Single replacements in a nanobody against a NifU domain protein

The target is the NIF system FeS cluster assembly NifU C-terminal domain-containing protein from Bacteroidota.

Target sequence: MPNQKAPSMTLEERIQRALAEVRPYLESDGGGIELVRIEPPRVYVRLLGACHVCSVNHTTMKLGVENSVRNHAPEILEVVALDYGV

Starting nanobody, numbered sequentially along the chain: QVQLQESGGGLVQAGGSLRLSCAAAGRGFTIVQMGWFRQAPGKEREFVGTMNWDSGNTYYADSVKGRFIISRDNAKNTVYLQMNSLKPEDTAVYYCAAALIFPGSSGSSAYWGQGTQVTVSS

Predicted structure:
Amino acid sequence: MPNQKAPSMTLEERIQRALAEVRPYLESDGGGIELVRIEPPRVYVRLLGACHVCSVNHTTMKLGVENSVRNHAPEILEVVALDYGV
Amino acid sequence: QVQLQESGGGLVQAGGSLRLSCAAAGRGFTIVQMGWFRQAPGKEREFVGTMNWDSGNTYYADSVKGRFIISRDNAKNTVYLQMNSLKPEDTAVYYCAAALIFPGSSGSSAYWGQGTQVTVSS
């Protein structure tokens, strides 16, 4: 492949793209997600909206977000969902 | 409990090859991803490469792409790093890393091995 002269995306930019891919699925359930901080090999996120009541499906949601994050940022091994309201 | 045990490090001349192994010892977990990071003296730990365990897809840092190959043995819960065309700048402690899921957990958690030294002399 030819080399790109523009700077490649940063880790944060790649993680934000990963979150953007899953956001429509979360929004269809009345929720959302925001990036809080990045500390490789972990990234920290907060669930928004109706997802504060998504505790029943929290594991499934976290795994889906982790899969998207790994596809865009394979340096990340774990996505941590922080408690709402801090 | 889980232990990640690396092996295969050592001293090698530039241009040479080494193969690292890392076994995830224990029971009651599912492997999601395994891979390798490294840390040279005085530098931050950096990503080397990983393998998604379900798909077998691999991803590599640009600095090692084309020279390093990740493979696995599913029966032994073991990931390998074949390091070819080694350069002095590859000298580092190499750490195995894994994303594992235990029953009852809320997704995967990251685990590290103890590290194995690779030294590449010119």

All structures and binding effects described here are computed, not measured.

The starting nanobody serves as the reference, and the first candidate changes its Gln33 to Trp in CDR1. The glutamine lies against the target's Arg70 and Leu77, and hydrogen bonds to Arg70 and the backbone of Pro74. With this replacement, predicted binding drops sharply. The variant has no reliable placement on the target, probably because the indole is too large for the space and cannot reproduce the amide's hydrogen bonds.

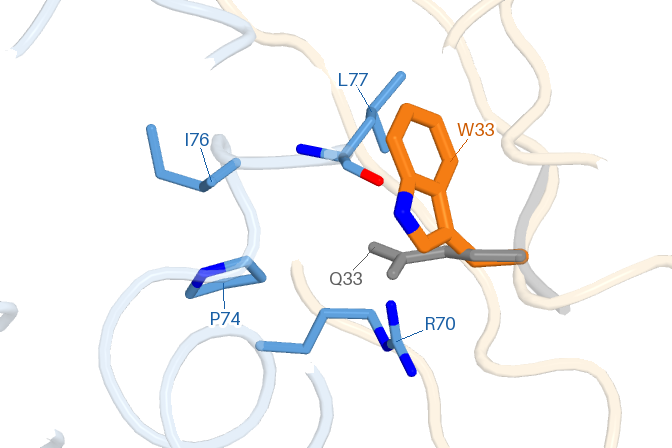
Gln33 to Trp overlaid on the reference pose, with the old side chain gray, the new one orange, and target residues Arg70, Pro74, Ile76 and Leu77 blue. These views use one predicted model apiece and draw its polar contacts as dashes; only those that persist from model to model count as bonds in the text.

Ser105 to Leu alters a CDR3 residue that only grazes the target's Thr59. The bottom line is that predicted binding is essentially unaffected. The leucine finds no lasting partner, and binder Gln33 loses its packing against target Arg70 at no evident cost. Serine stays.

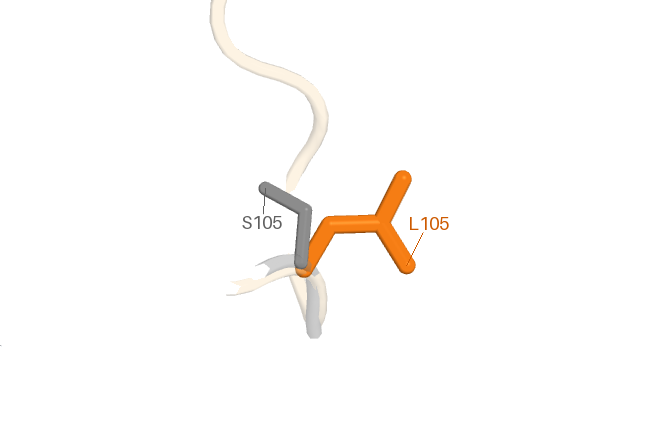
Ser105 to Leu, with no target residue near enough to draw.

In CDR2, Thr50 to Asn changes a residue at the fringe of the target's Pro74. The computed call is a loss. No trustworthy pose emerges, and so faint an original contact does not explain the result.

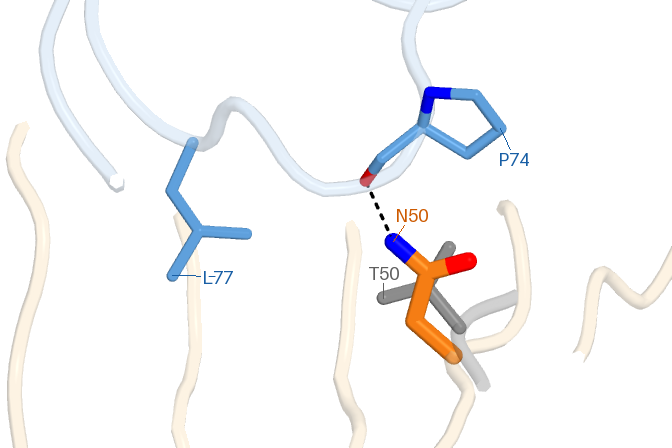
Thr50 to Asn, with target Pro74 and Leu77.

Ser109 to Gly removes a CDR3 side chain at a position that brushes the target's Glu78. This candidate is expected to attach about as firmly as the reference, and is not kept. Glycine makes the same marginal contact, suggesting that the hydroxyl contributes little.

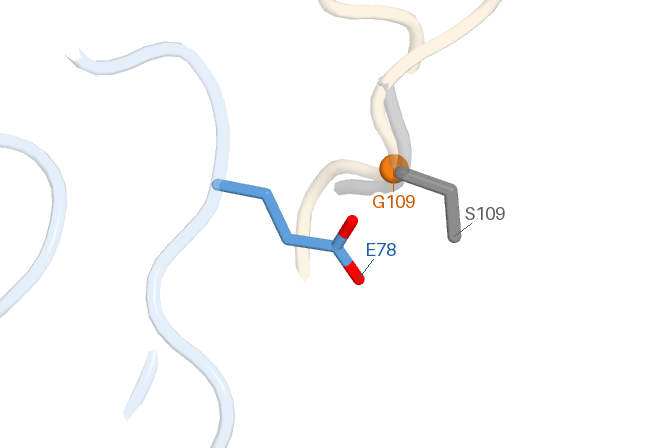
Ser109 to Gly beside target Glu78.

Ala97 to Met lengthens a side chain at the base of CDR3, just within reach of the target's loop residue Leu77. The prediction is strongly unfavorable. The binder no longer settles into a credible pose, perhaps because there is no room here for methionine.

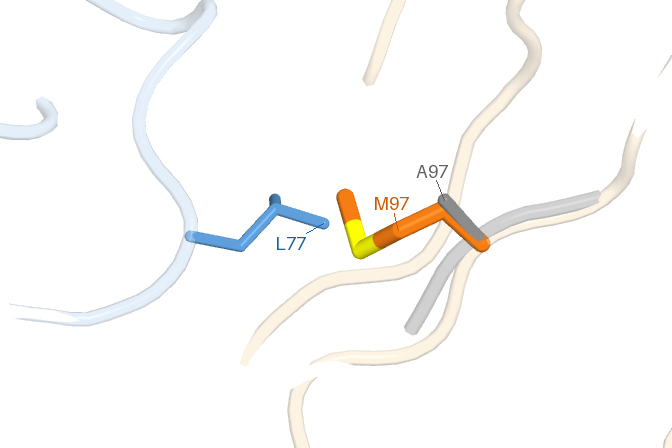
Ala97 to Met overlaid on the reference pose, with target Leu77.

Next door, Ala98 to Val changes another residue that skims the target's Leu77. Modelled binding is on par with the reference. Valine is just as peripheral, so its extra carbons seem tolerated but unused, and alanine is retained.

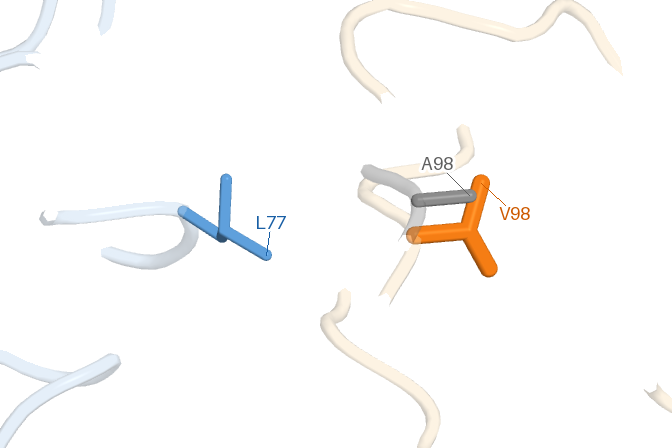
Ala98 to Val near target Leu77.

Ile101 to Arg puts a charge in CDR3 where the isoleucine rests on Leu63 of a target helix. Predicted binding goes up, and this candidate becomes the reference. The contacts do not explain the gain, since the Leu63 packing disappears and the arginine sits near the target's like-charged Arg70. Attraction to nearby Glu66 on the target is one possibility.

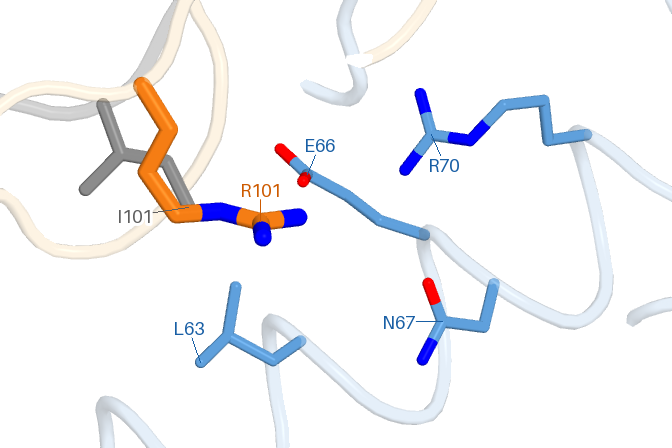
Ile101 to Arg, with target Leu63, Glu66, Asn67 and Arg70.

With Arg101 in place, Ala98 to Arg revisits the alanine at the edge of the target's Leu77. The upshot is poorer predicted binding. Arginine gains no real contact there. Since valine is tolerated, the likely trouble is fitting a long, charged side chain into the base of the loop.

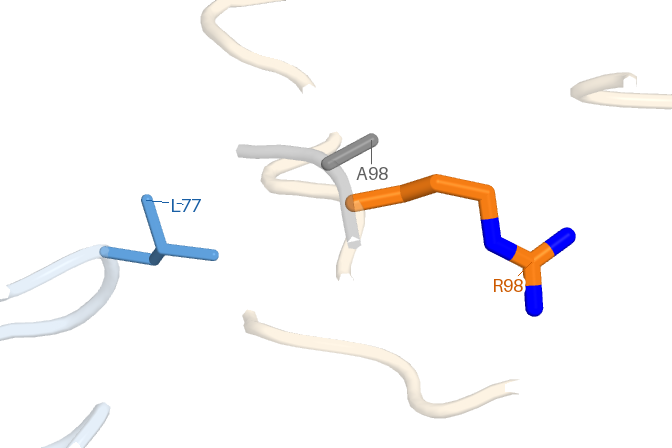
Ala98 to Arg near target Leu77.

Ala110 to Leu enlarges a CDR3 residue whose backbone hydrogen bonds to the target's Glu78. The computed call is a gain, and Leu110 joins Arg101 in the reference. In place of that bond, leucine nestles against the target's Pro41, Arg42, Leu77 and Glu78. Target Leu77 also gains contact with binder Phe37 while losing it with Gln33. The leucine probably helps by covering a nonpolar patch, including the carbon stems of the charged residues, that alanine is too short to fill.

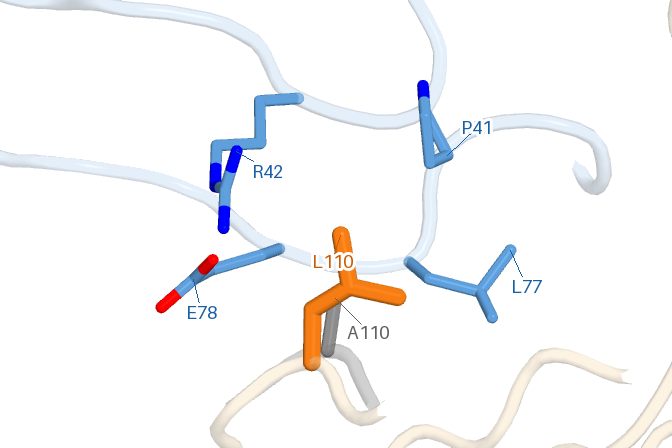
Ala110 to Leu among target Pro41, Arg42, Leu77 and Glu78.

Ser108 to Arg replaces a CDR3 serine that hydrogen bonds to the target's helical Glu66 through both backbone and side chain. Carrying it, the binder is expected to attach less firmly. The arginine keeps the backbone bond, forms a salt bridge with Glu66 and hydrogen bonds to target Asn67, but also approaches target Arg70. The surroundings shift: binder Asn52 and Asp54 engage Arg70 as Val32 lets go, and binder Gln33 replaces Phe37 against target Leu77. Repulsion and rearrangement may outweigh the attractive new contacts.

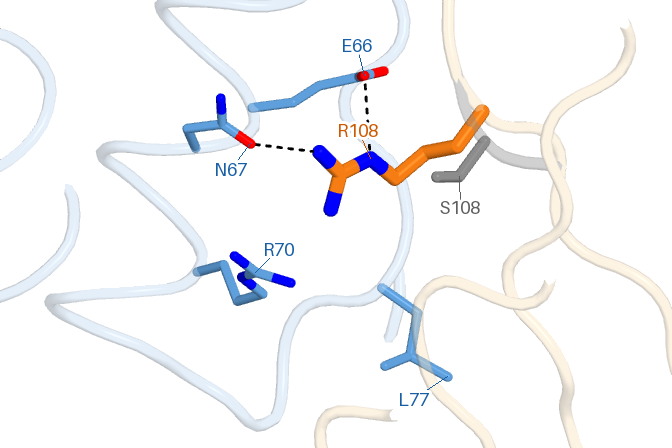
Ser108 to Arg, with target Glu66, Asn67, Arg70 and Leu77.

Tyr59 to His exchanges the CDR2 ring that lies against the target's loop residue Pro74. The prediction is neutral, and tyrosine stays. Histidine keeps the proline contact, and binder Gln33 regains target Leu77. A smaller flat ring apparently does the same job.

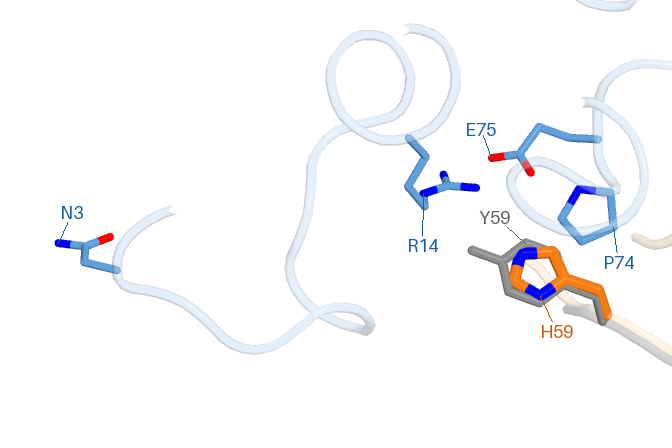
Tyr59 to His, with target Asn3, Arg14, Pro74 and Glu75.

Leu110 to Tyr puts an aromatic ring where leucine covers the target's Pro41, Arg42, Leu77 and Glu78. Modelled binding is far weaker than that of the reference. The pose becomes uncertain, which suggests that the patch cannot accommodate a longer, rigid side chain.

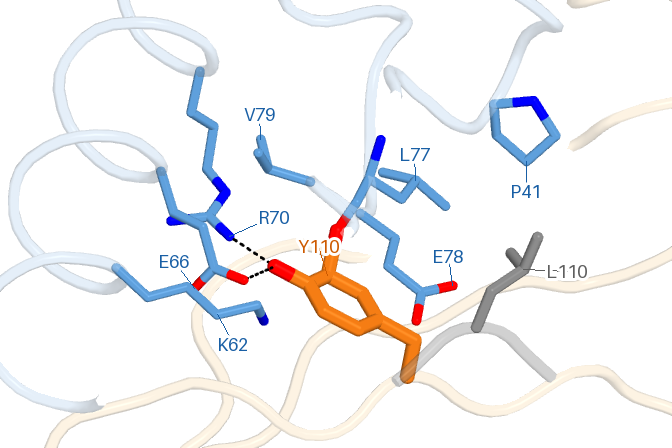
Leu110 to Tyr, with target residues including Pro41, Leu77 and Glu78.

Ala99 to Trp swaps a CDR3 methyl group that sits directly on the target's Leu77 for an indole. Predicted binding falls steeply. No convincing complex forms, most likely because the ring would hold two closely fitting surfaces apart.

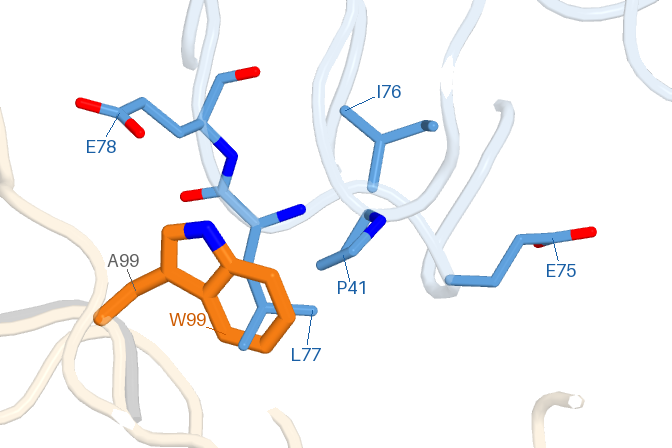
Ala99 to Trp overlaid on the reference pose, with target Pro41 and Glu75 through Glu78.

Tyr59 to Ile trades the ring on the target's Pro74 for a branched aliphatic group. The result is much poorer predicted binding. Isoleucine still touches Pro74, binder Gln33 regains target Leu77, and binder Ser108 adds a hydrogen bond to target Arg70, so the contacts alone do not account for the loss. Taken with histidine, it suggests that the proline prefers a flat aromatic face.

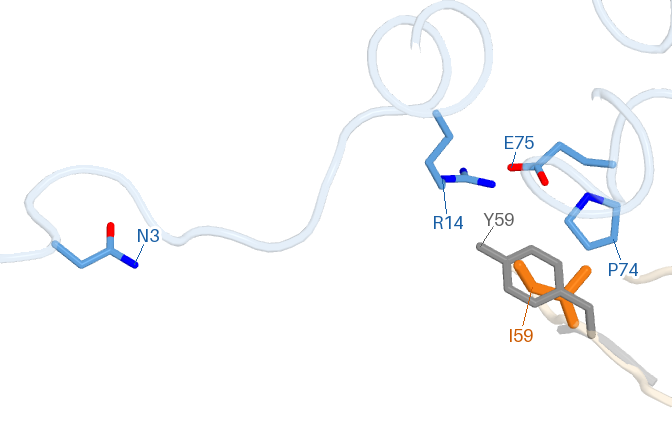
Tyr59 to Ile, with target Asn3, Arg14, Pro74 and Glu75.

Leu110 to Glu brings a negative charge to the target patch of Pro41, Arg42, Leu77 and Glu78 that leucine occupies. The computed call is a large loss. Glutamate keeps much of the packing, forms a salt bridge with Arg42 and makes a backbone hydrogen bond to Glu78, but its charge lies close to that of Glu78. Binder Phe37 also loses Leu77. Repulsion and the cost of stripping water from a carboxylate plausibly exceed what the salt bridge returns.

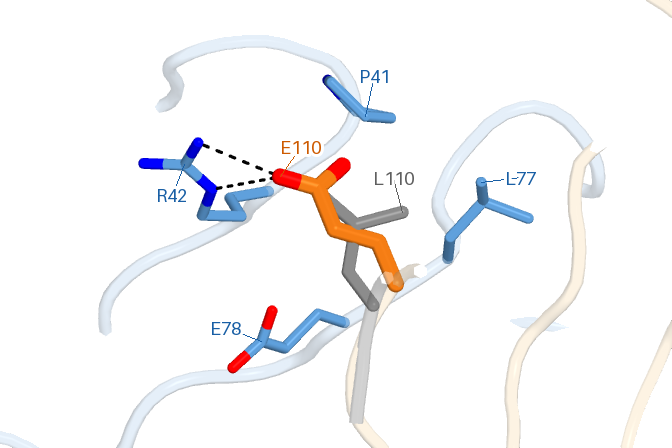
Leu110 to Glu among target Pro41, Arg42, Leu77 and Glu78.

Gln33 to Trp comes up again, now alongside Arg101 and Leu110. Here the glutamine leans on the target's Arg70 and hydrogen bonds to the Pro74 backbone. The candidate is expected to attach far less firmly. Once more there is no dependable pose, so the changes in CDR3 seem to have made no room for tryptophan here.

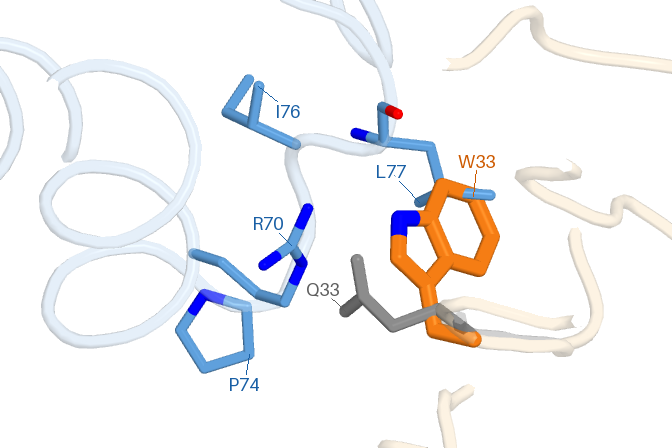
Gln33 to Trp overlaid on the current reference pose, with target Arg70, Pro74, Ile76 and Leu77.

Ala99 to Asp places a small acid where alanine meets the target's Leu77. The prediction is strongly unfavorable, and the binder cannot be placed with any certainty. A carboxylate pressed against leucine would have nothing to compensate its charge. Together with the tryptophan result, this points to a position that needs to be both small and nonpolar.

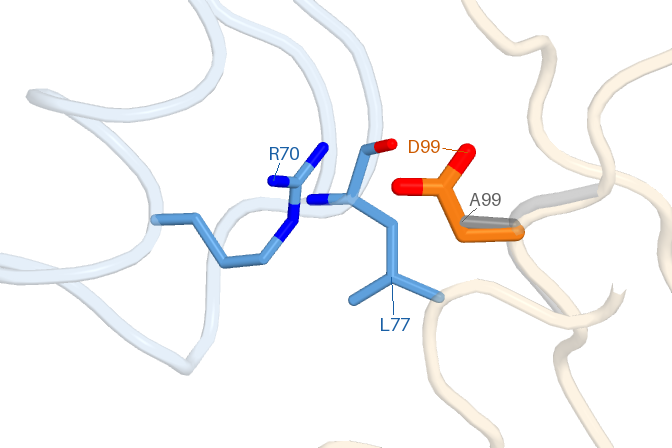
Ala99 to Asp overlaid on the reference pose, with target Arg70 and Leu77.

Val32 to Trp enlarges a CDR1 residue in contact with the target's Arg70. Modelled binding is stronger than that of the reference, and the replacement is carried forward. Tryptophan spreads along the target helix over Glu66, Asn67 and Arg70, and its backbone hydrogen bonds to Arg70. That arginine also gains packing from binder Asn52 and a salt bridge with binder Asp54, and is no longer close to binder Arg101. Both the broader coverage and the better surroundings for Arg70 probably contribute.

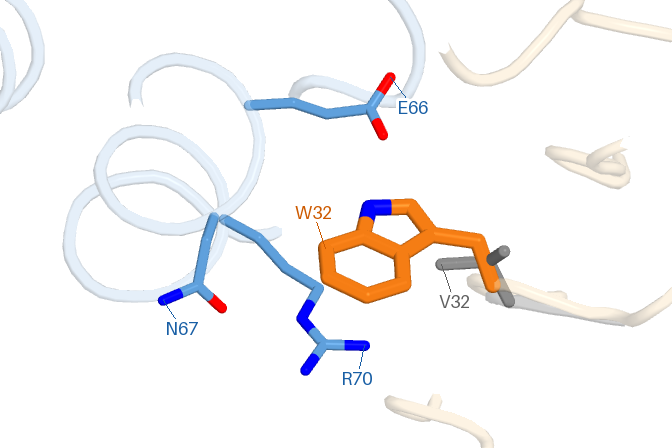
Val32 to Trp, with target Glu66, Asn67 and Arg70.

Leu110 to Ala restores the starting residue at the position that covers the target's Pro41, Arg42, Leu77 and Glu78. Predicted binding goes down. Alanine offers only a backbone hydrogen bond to Glu78, while binder Phe37 loses target Pro41 and Leu77, and binder Trp32 loses target Glu66. Leucine thus appears to matter even with Trp32 present, perhaps by seating the wider interface.

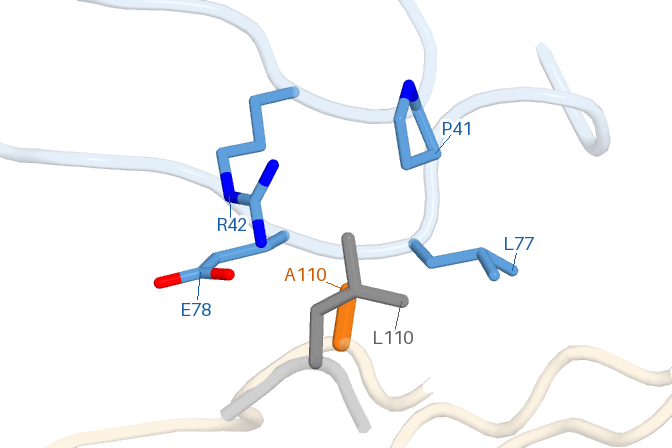
Leu110 to Ala among target Pro41, Arg42, Leu77 and Glu78.

The best design carries Val32 to Trp, Ile101 to Arg and Ala110 to Leu. It is predicted to bind far better than the starting nanobody, with moderate confidence in the modelled interface.

Final sequence: QVQLQESGGGLVQAGGSLRLSCAAAGRGFTIWQMGWFRQAPGKEREFVGTMNWDSGNTYYADSVKGRFIISRDNAKNTVYLQMNSLKPEDTAVYYCAAALRFPGSSGSSLYWGQGTQVTVSS

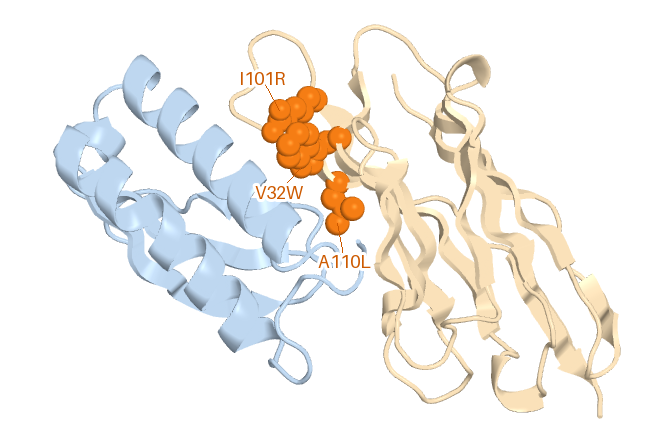
The final complex, with the target pale blue, the binder pale orange and the side chains that differ from the start as orange spheres.

The predictions favor a binder that covers two neighboring surfaces of this target. On the helix bearing Glu66 and Arg70, they favor a broad aromatic at binder position 32 and an arginine at 101, which in the final model forms a salt bridge with Glu66. Binder Ser108 also hydrogen bonds to Glu66, Asn52 and Asp54 attend to Arg70, and Ser106 meets target Thr59 and Lys62. Binder Gln33 links Arg70 to the backbone of the following target loop.

On the loop and strand surface around target Pro41 and Leu77, the predictions favor closely fitted nonpolar groups: leucine at binder position 110 and alanine at 99, supported by framework Phe37 and Trp112. Nearby, binder Phe47 rests on target Glu75, and target Pro74 is best served by a flat ring, tyrosine or histidine, at binder position 59.

The replacements tried at binder positions 105 and 109 make little predicted difference. The predictions argue against bulk at 33, 97 and 99, acids at 99 and 110, arginine at 98 or 108, asparagine at 50 and isoleucine at 59. At 110 they favor a medium aliphatic side chain over either a tiny one or an aromatic ring.